A minibinder against the AP complex sigma subunit

The surface this binder covers combines a short strand and its adjoining loop with several helical stretches, and it offers both exposed hydrophobic side chains and charged ones. It belongs to the AP complex subunit sigma of flowering plants (Mesangiospermae). All structures and binding outcomes here come from a model, and none has been measured.

Target sequence: MIRFILLQNRQGKTRLAKYYVPLEDSEKHKVEYEVHRLVVNRDPKFTNFVEFRTHKVIYRRYAGLFFSICVDITDNELVYLECIHLFVEILDHFFSNVCELDLVFNFHKVYLILDEFILAGELQETSKKAIIERMGELEKLD

Starting binder, with three helices in 81 residues: MSKEEILRDIKENREKYLELLDRAEEYLLKRGVSKEVLSNNLSEIRELIERVPSPPFKPPFRILRSLYLFLKSIEREIRAQ

This is the structural model for those sequences.
Amino acid sequence: MIRFILLQNRQGKTRLAKYYVPLEDSEKHKVEYEVHRLVVNRDPKFTNFVEFRTHKVIYRRYAGLFFSICVDITDNELVYLECIHLFVEILDHFFSNVCELDLVFNFHKVYLILDEFILAGELQETSKKAIIERMGELEKLD
Amino acid sequence: MSKEEILRDIKENREKYLELLDRAEEYLLKRGVSKEVLSNNLSEIRELIERVPSPPFKPPFRILRSLYLFLKSIEREIRAQ
């Protein structure tokens, strides 16, 4: 089960955060700080997952951002690494080589894309084509 | 749209776009967007709207185009609710 998703820049500014478990705002601040510290300086030779409290964080660096997914310690890391890859591919489709500024100006659309993937912390759709089609239908609203 | 057309549109509609950002913040908060993400992203957008006609501030065309597209997209989404 996915607990939260974070997109953060190298300086630790959170550009996107989605929580699938209830947390108070003060706790969200702590989580975002701690996850950033775990991933930002991690040696690239190490695996792309790390223990975080009683869970684990799967992460990848892309376009100057750190994409982090927190899941149960028993979850399969490869599933969520592929999830990050798929998410990045979809972002590249809509923003043509996505960068941090695209997230600043389009974060509302990025949240819509996330909601096509994940409902209540569970992966729903893993087809790039299906997600792009659904987003295309949503954008036809005048 | 040209860079000049975007700059003029923002200048002529600044107060309406700032009000739109306030409505967008309320809408996105209800959809579960965190306060930190809203603060980080909307403050940068608000600053751009407020500064755009002010020399020496001259943002690149890509940023102006992204700002314009964001404003039109969020306006459409809020109207559709």
């Amino acid at each position: 089960m996915i607990r939260f998703i974070l997109l953060q820049n190298r300086q630790g500014k959170t550009r996107l955060a989605k929580y699938y478990v209830p947390l108070e705002d003060s706790e969200k601040h702590k989580v975002e700080y701690e996850v950033h510290r775990l991933v930002v300086n991690r040696d690239p030779k190490f695996t792309n997952f790390v223990e975080f409290r009683t869970h684990k964080v799967i992460y990848r660096r892309y376009a100057g951002l750190f994409f982090s997914i927190c899941v149960d310690i028993t979850d399969n890391e490869l599933v969520y690494l592929e999830c990050i890859h798929l998410f990045v591919e979809i972002l590249d489709h809509f923003f043509s080589n996505v960068c941090e500024l695209d997230l600043v100006f389009n974060f509302h659309k990025v949240y819509l894309i996330l909601d096509e993937f994940i409902l209540a912390g569970e992966l729903q759709e893993t087809s790039k084509k299906a997600i792009i089609e659904r987003m295309g239908e949503l954008e036809k609203l005048d | 749209m040209s860079k000049e057309e975007i700059l003029r549109d923002i200048k002529e509609n600044r107060e309406k776009y700032l009000e739109l950002l306030d409505r967008a913040e309320e809408y996105l908060l209800k959809r579960g967007v965190s306060k930190e993400v809203l603060s980080n992203n909307l403050s940068e957008i608000r600053e751009l709207i407020e500064r755009v006609p002010s020399p020496p501030f001259k943002p690149p065309f890509r940023i102006l185009r992204s700002l314009y597209l964001f404003l039109k997209s969020i306006e459409r989404e809020i109207r559709a609710q």

Each trial makes one or more replacements in the baseline, the best design so far. Replaced residues always belong to the binder, and the partners they touch belong to the target.

Trial 1 makes S73F in the third helix, where Ser73 hydrogen-bonds to target His108. What comes of trading that bond for a ring?

Prediction: The design is more likely to bind, by the model, and becomes the baseline. Phe73 rests against His108, and its broad face probably covers the histidine better than a small hydroxyl can.

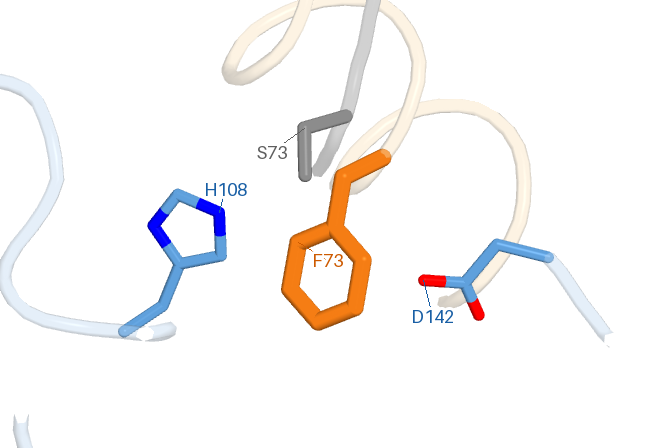
S73F beside target His108 and Asp142, with the old side chain gray, the new one orange and target residues blue. Throughout, dashed lines are the polar contacts of just the one model drawn; the description keeps to bonds found in a majority of the models.

Trial 2 is V33I + F73R. Val33, in the loop after the first helix, touches target Tyr111, and Phe73 covers His108. How do a larger branch and a positive charge fare?

Prediction: The model rates binding less likely, so the baseline stands. Ile33 adds contact with target Phe107, while Arg73 touches and hydrogen-bonds to His108. Losing the ring may be the cost, but this pair cannot establish that.

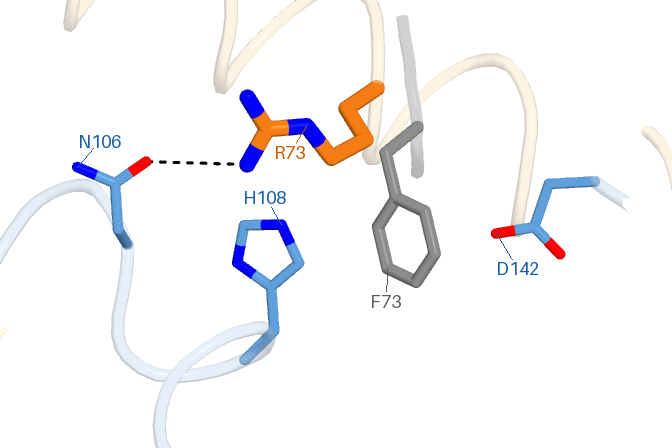
F73R with target Asn106, His108 and Asp142.

Trial 3 is I45V + I63V. Ile45 in the second helix touches target Phe105, and Ile63 in the third touches Leu101 and Phe105. Does a methyl group at each site matter?

Prediction: This variant is less likely to bind, by the model, and is dropped. Both valines still reach Phe105, but Val63 loses Leu101, suggesting a looser fit over the hydrophobic patch.

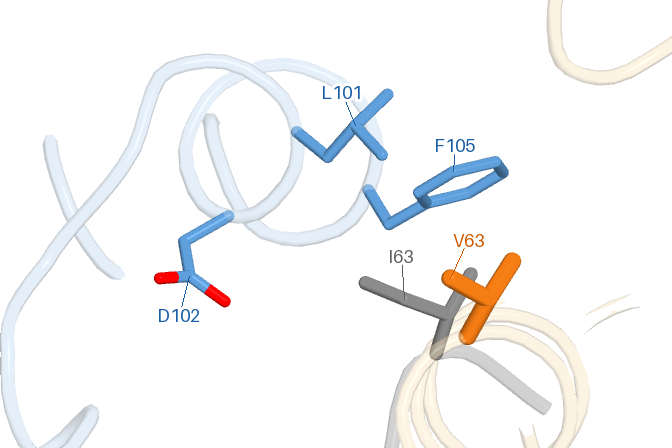
I63V with target Leu101, Asp102 and Phe105.

Trial 4 is L28W + S66Q. Leu28 in the first helix leans on target Phe107, and Ser66 in the third hydrogen-bonds to Asn106. What happens when both grow?

Prediction: Binding becomes more likely in the model, and both replacements are kept. Trp28 stays on Phe107, while Gln66 hydrogen-bonds to Asp102 and lies against Phe105. A larger ring and a longer reach could each contribute.

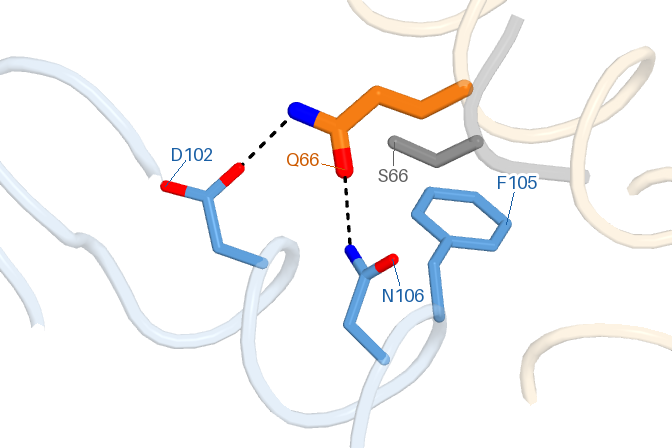
S66Q with target Asp102, Phe105 and Asn106.

Trial 5 is E36S + S54K. Glu36 in the second helix only grazes target Thr14, His29 and Glu32, and Ser54, in a loop, has no lasting partner. Can such peripheral positions change anything?

Prediction: By the model, the pair is more likely to bind, and it joins the baseline. Ser36 hydrogen-bonds to Glu32, and binder Lys35 gains a salt bridge to target Asp25. Lys54 finds no steady contact. Removing an acid beside an acid plausibly helps, though the replacements are not tested apart.

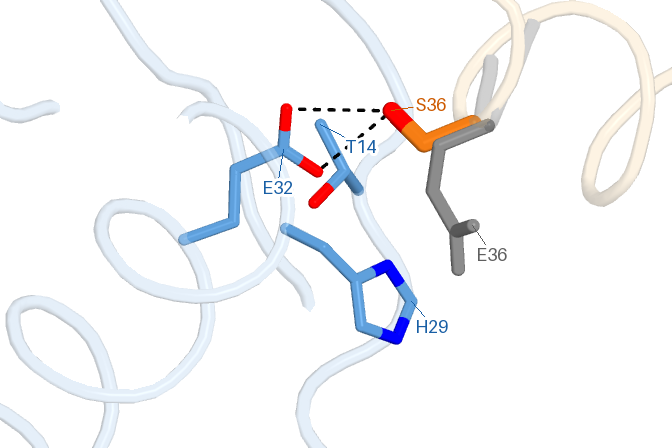
E36S with target Thr14, His29 and Glu32.

Trial 6 makes V33I alone, where Val33 touches target Tyr111. What does the extra methyl group do by itself?

Prediction: The design is about as likely to bind, by the model, and Val33 stays. Ile33 again reaches Phe107 as well as Tyr111, to no evident benefit. This points toward F73R as the trouble in trial 2, although the baseline has since changed.

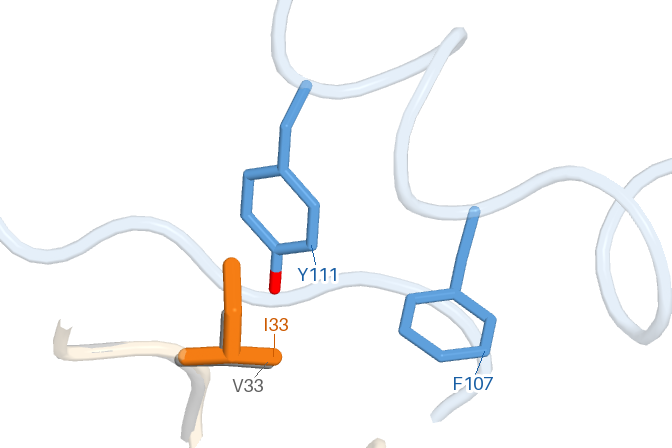
V33I with target Phe107 and Tyr111.

Trial 7 is N41E + F70R. Asn41 in the second helix hydrogen-bonds to target Arg15, including its backbone, and touches Val104 and Phe107. Phe70 in the third helix sits against Phe105. How do charges fare here?

Prediction: The model finds binding far less likely, and the pair is discarded. It cannot place the binder with confidence, so there are no new contacts to read. Glutamate lacks asparagine's hydrogen-bond donor and arginine brings charge to a hydrophobic patch, so either could be responsible.

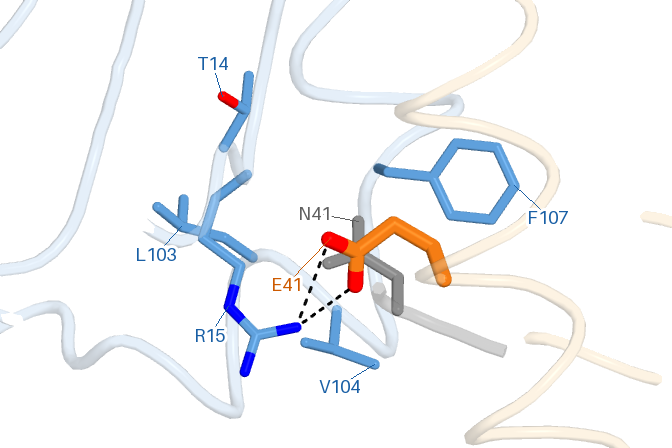
N41E with target Thr14, Arg15, Leu103, Val104 and Phe107.

Trial 8 is L48Q + Q66N. Leu48 in the second helix touches target Phe105, as does Gln66, which also bonds to Asp102. What follows from a new amide at one site and a shorter one at the other?

Prediction: Binding is less likely, by the model, and neither is kept. Both new residues retain the old partners, though binder Glu44 loses its salt bridge to target Lys13. Polar glutamine may be a poorer cover for Phe105, or asparagine may fit less comfortably.

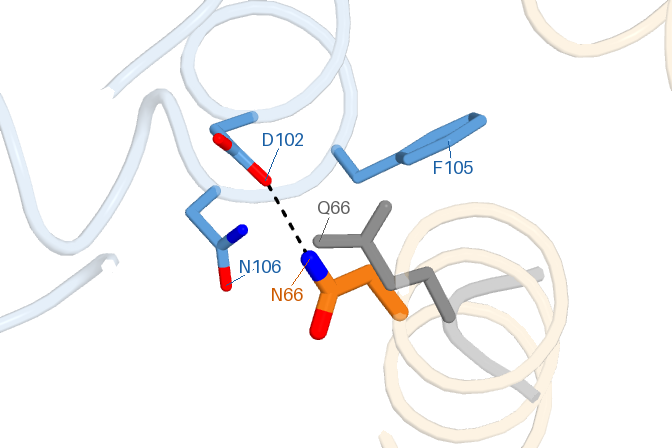
Q66N with target Asp102, Phe105 and Asn106.

Trial 9 is L38Q + L67M. Leu38 in the second helix meets target Phe107, and Leu67 in the third meets Phe105. Can unbranched side chains do these jobs?

Prediction: This design is far less likely to bind, by the model, and is set aside. Met67 still touches Phe105, but Gln38 has no steady partner, and binder Gln66 switches its bond from target Asp102 to Asn106. The lost hydrophobic contact with Phe107 is a plausible cause.

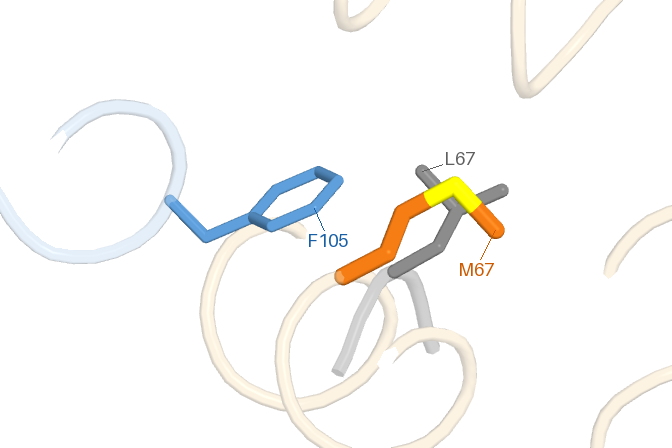
L67M with target Phe105.

Trial 10 is S34I + Q66T. Ser34, in the loop before the second helix, brushes target Ala17, Glu32 and Tyr111, while Gln66 contacts Asp102 and Phe105. What do two branched residues bring?

Prediction: The modelled likelihood of binding falls sharply, leaving the baseline unchanged. Ile34 gains target Ala17, Tyr19 and Lys28, while Thr66 keeps Phe105 but loses the Asp102 bond. That loss may matter, as may threonine's poor fit to helices or isoleucine's bulk in the loop.

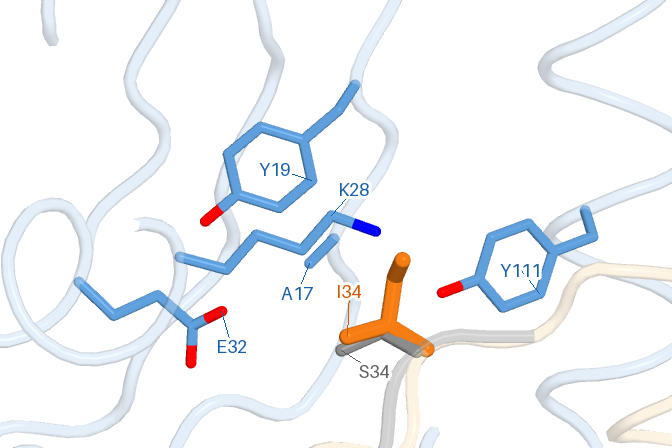
S34I with target Ala17, Tyr19, Lys28, Glu32 and Tyr111.

Trial 11 makes I45W, where Ile45 lies against target Val104 and Phe105. How does the largest side chain fare here?

Prediction: By the model, it is far less likely to bind, and Ile45 stays. No reliable arrangement of the complex emerges. The space probably fits isoleucine closely and cannot accommodate an indole ring.

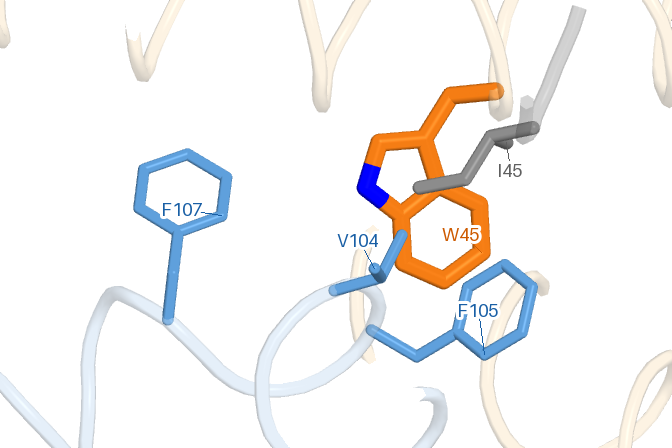
I45W with target Val104, Phe105 and Phe107.

Trial 12 makes E44D in the second helix, where Glu44 forms salt bridges with target Lys13 and Arg15. Does the length of the acid matter?

Prediction: Binding is neither more nor less likely to any clear degree, by the model, so Glu44 remains. Asp44 makes both salt bridges, and these flexible partners can presumably adjust to either length.

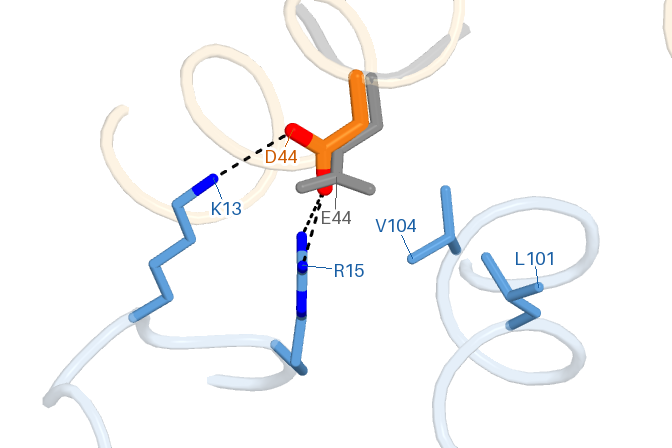
E44D with target Lys13, Arg15, Leu101 and Val104.

Trial 13 is V33I + L67E. Val33 touches target Tyr111, and Leu67 touches Phe105. What results when the larger branch comes with an acid?

Prediction: The model makes this pair far less likely to bind, and it is dropped. Both positions keep their partners, but binder Lys35 loses target Asp25 and binder Leu42 loses Phe107. Since V33I alone changes little on this same baseline, Glu67 is the likely cause, probably because burying a charge against Phe105 is costly.

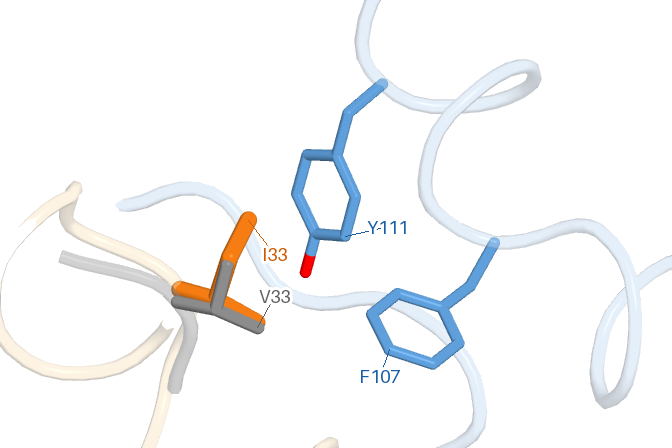
V33I with target Phe107 and Tyr111.

Trial 14 makes S34P, where Ser34 has only fleeting contact with target Ala17, Glu32 and Tyr111. What does a rigid residue do in this loop?

Prediction: The design is more likely to bind, by the model, and Pro34 is carried forward. It settles against Ala17 and Tyr19, although binder Arg62 loses a salt bridge to target Asp102. Isoleucine reaches those two residues too, so proline's advantage may lie in steadying the entry to the second helix.

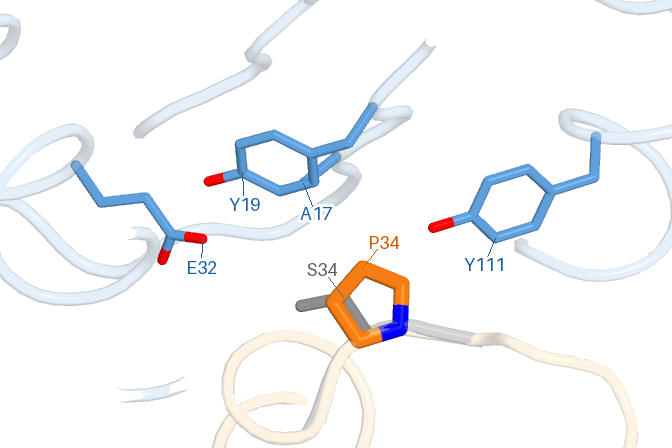
S34P with target Ala17, Tyr19, Glu32 and Tyr111.

Trial 15 is E44Y + P56E. Glu44 pairs with target Lys13 and Arg15, while Pro56, in a loop, has no consistent partner. How does exchanging salt bridges for a ring turn out?

Prediction: The model judges binding more likely, and both enter the baseline. Tyr44 lies against target Leu101, Val104 and Phe105, while Glu56 makes no steady contact. Covering hydrophobic surface may be worth more than exposed salt bridges, though P56E could also contribute.

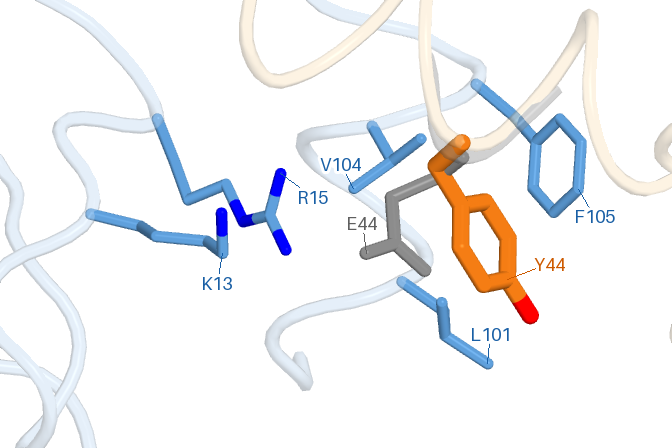
E44Y with target Lys13, Arg15, Leu101, Val104 and Phe105.

Trial 16 is L67W + F70V. Leu67 and Phe70, a helical turn apart, both touch target Phe105. Can the ring move from one position to the other?

Prediction: The result is far less likely to bind, by the model, and is not kept. The binder's placement becomes uncertain. Tryptophan may crowd the site while valine leaves a gap, so hydrophobicity alone seems insufficient.

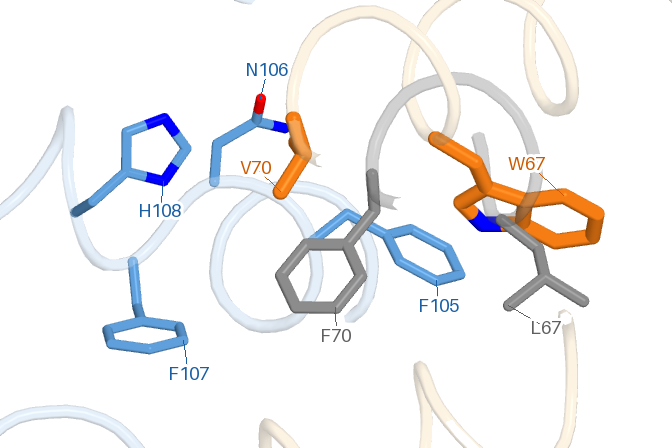
L67W + F70V with target Phe105, Asn106, Phe107 and His108.

Trial 17 is W28L + N41V. Trp28 touches target Phe107, while Asn41 bonds to Arg15 and touches Val104 and Phe107. How do two aliphatic residues compare?

Prediction: Binding is far less likely in the model, with no trustworthy complex, and the baseline holds. Earlier baselines tolerate Leu28, so suspicion falls on Val41, whose side chain cannot hydrogen-bond to Arg15.

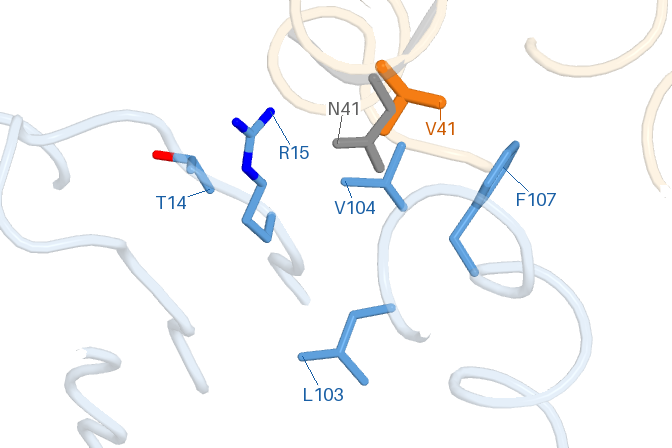
N41V with target Thr14, Arg15, Leu103, Val104 and Phe107.

Trial 18 is L48Y + Q66N. Leu48 and Gln66 both touch target Phe105, and Gln66 bonds to Asp102. What does an aromatic residue do alongside the shorter amide?

Prediction: By the model, this variant is less likely to bind, and it is dropped. Both positions keep their partners, and binder Arg62 gains bonds to the backbone of target Phe95 and Ser96, so the contacts do not explain the decline. As in trial 8, losing Leu48 and shortening Gln66 cannot be separated.

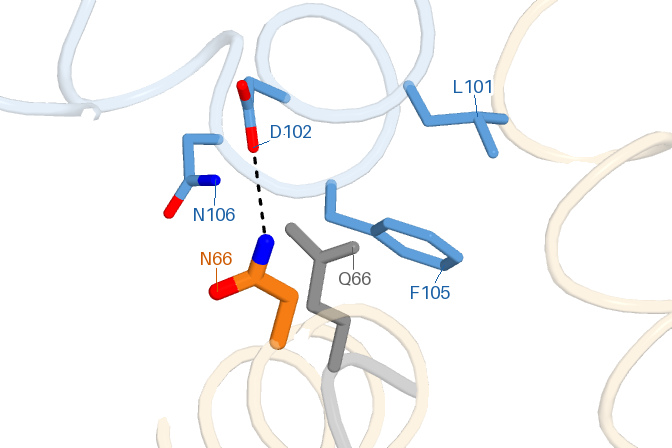
Q66N with target Leu101, Asp102, Phe105 and Asn106.

Trial 19 is S36A + F70E. Ser36 hydrogen-bonds to target Glu32, and Phe70 rests on Phe105. What follows from removing a hydroxyl and adding an acid?

Prediction: The model rates the design far less likely to bind, and neither replacement stays. Ala36 loses the bond to Glu32. Glu70 touches Phe105 and hydrogen-bonds to His108, but binder Ile45 loses target Val104 and binder Ile63 loses Leu101. A charge at the hydrophobic patch may be unsettling its neighbors.

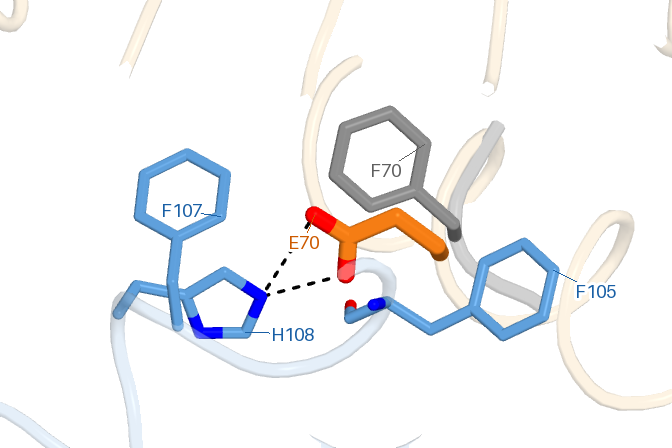
F70E with target Phe105, Phe107 and His108.

The best design is the baseline from trial 15, carrying L28W + S34P + E36S + E44Y + S54K + P56E + S66Q + S73F. By the model, it is far more likely to bind than the start, and its interface is predicted with confidence.

Final sequence: MSKEEILRDIKENREKYLELLDRAEEYWLKRGVPKSVLSNNLSYIRELIERVPKPEFKPPFRILRQLYLFLKFIEREIRAQ

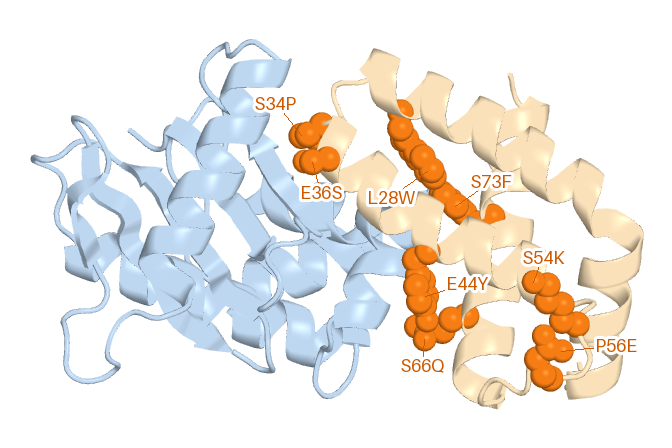
The final complex, with the target pale blue, the binder pale orange and side chains that differ from the start as orange spheres.

What does this target want from a binder? The predictions favor a closely fitted hydrophobic cover over target Leu101, Val104, Phe105 and Phe107. Binder Tyr44, Ile45, Leu48, Ile63, Leu67 and Phe70 surround the first three, while Trp28, Leu38 and Leu42 meet Phe107. At the edges, the model prefers an aromatic residue at binder position 73 against target His108 and proline at 34 against Ala17 and Tyr19, with valine or isoleucine at 33 beside Tyr111.

The favored designs also place neutral polar side chains precisely: binder Asn41 at target Arg15, Gln66 at Asp102 and Ser36 at Glu32. The predictions argue against tryptophan at binder position 45 and an acid at 67. With less certainty, because the replacements come in pairs, they also discourage a charge at 70, a polar residue at 38, shortening the isoleucines at 45 and 63, and giving up Asn41 or Gln66.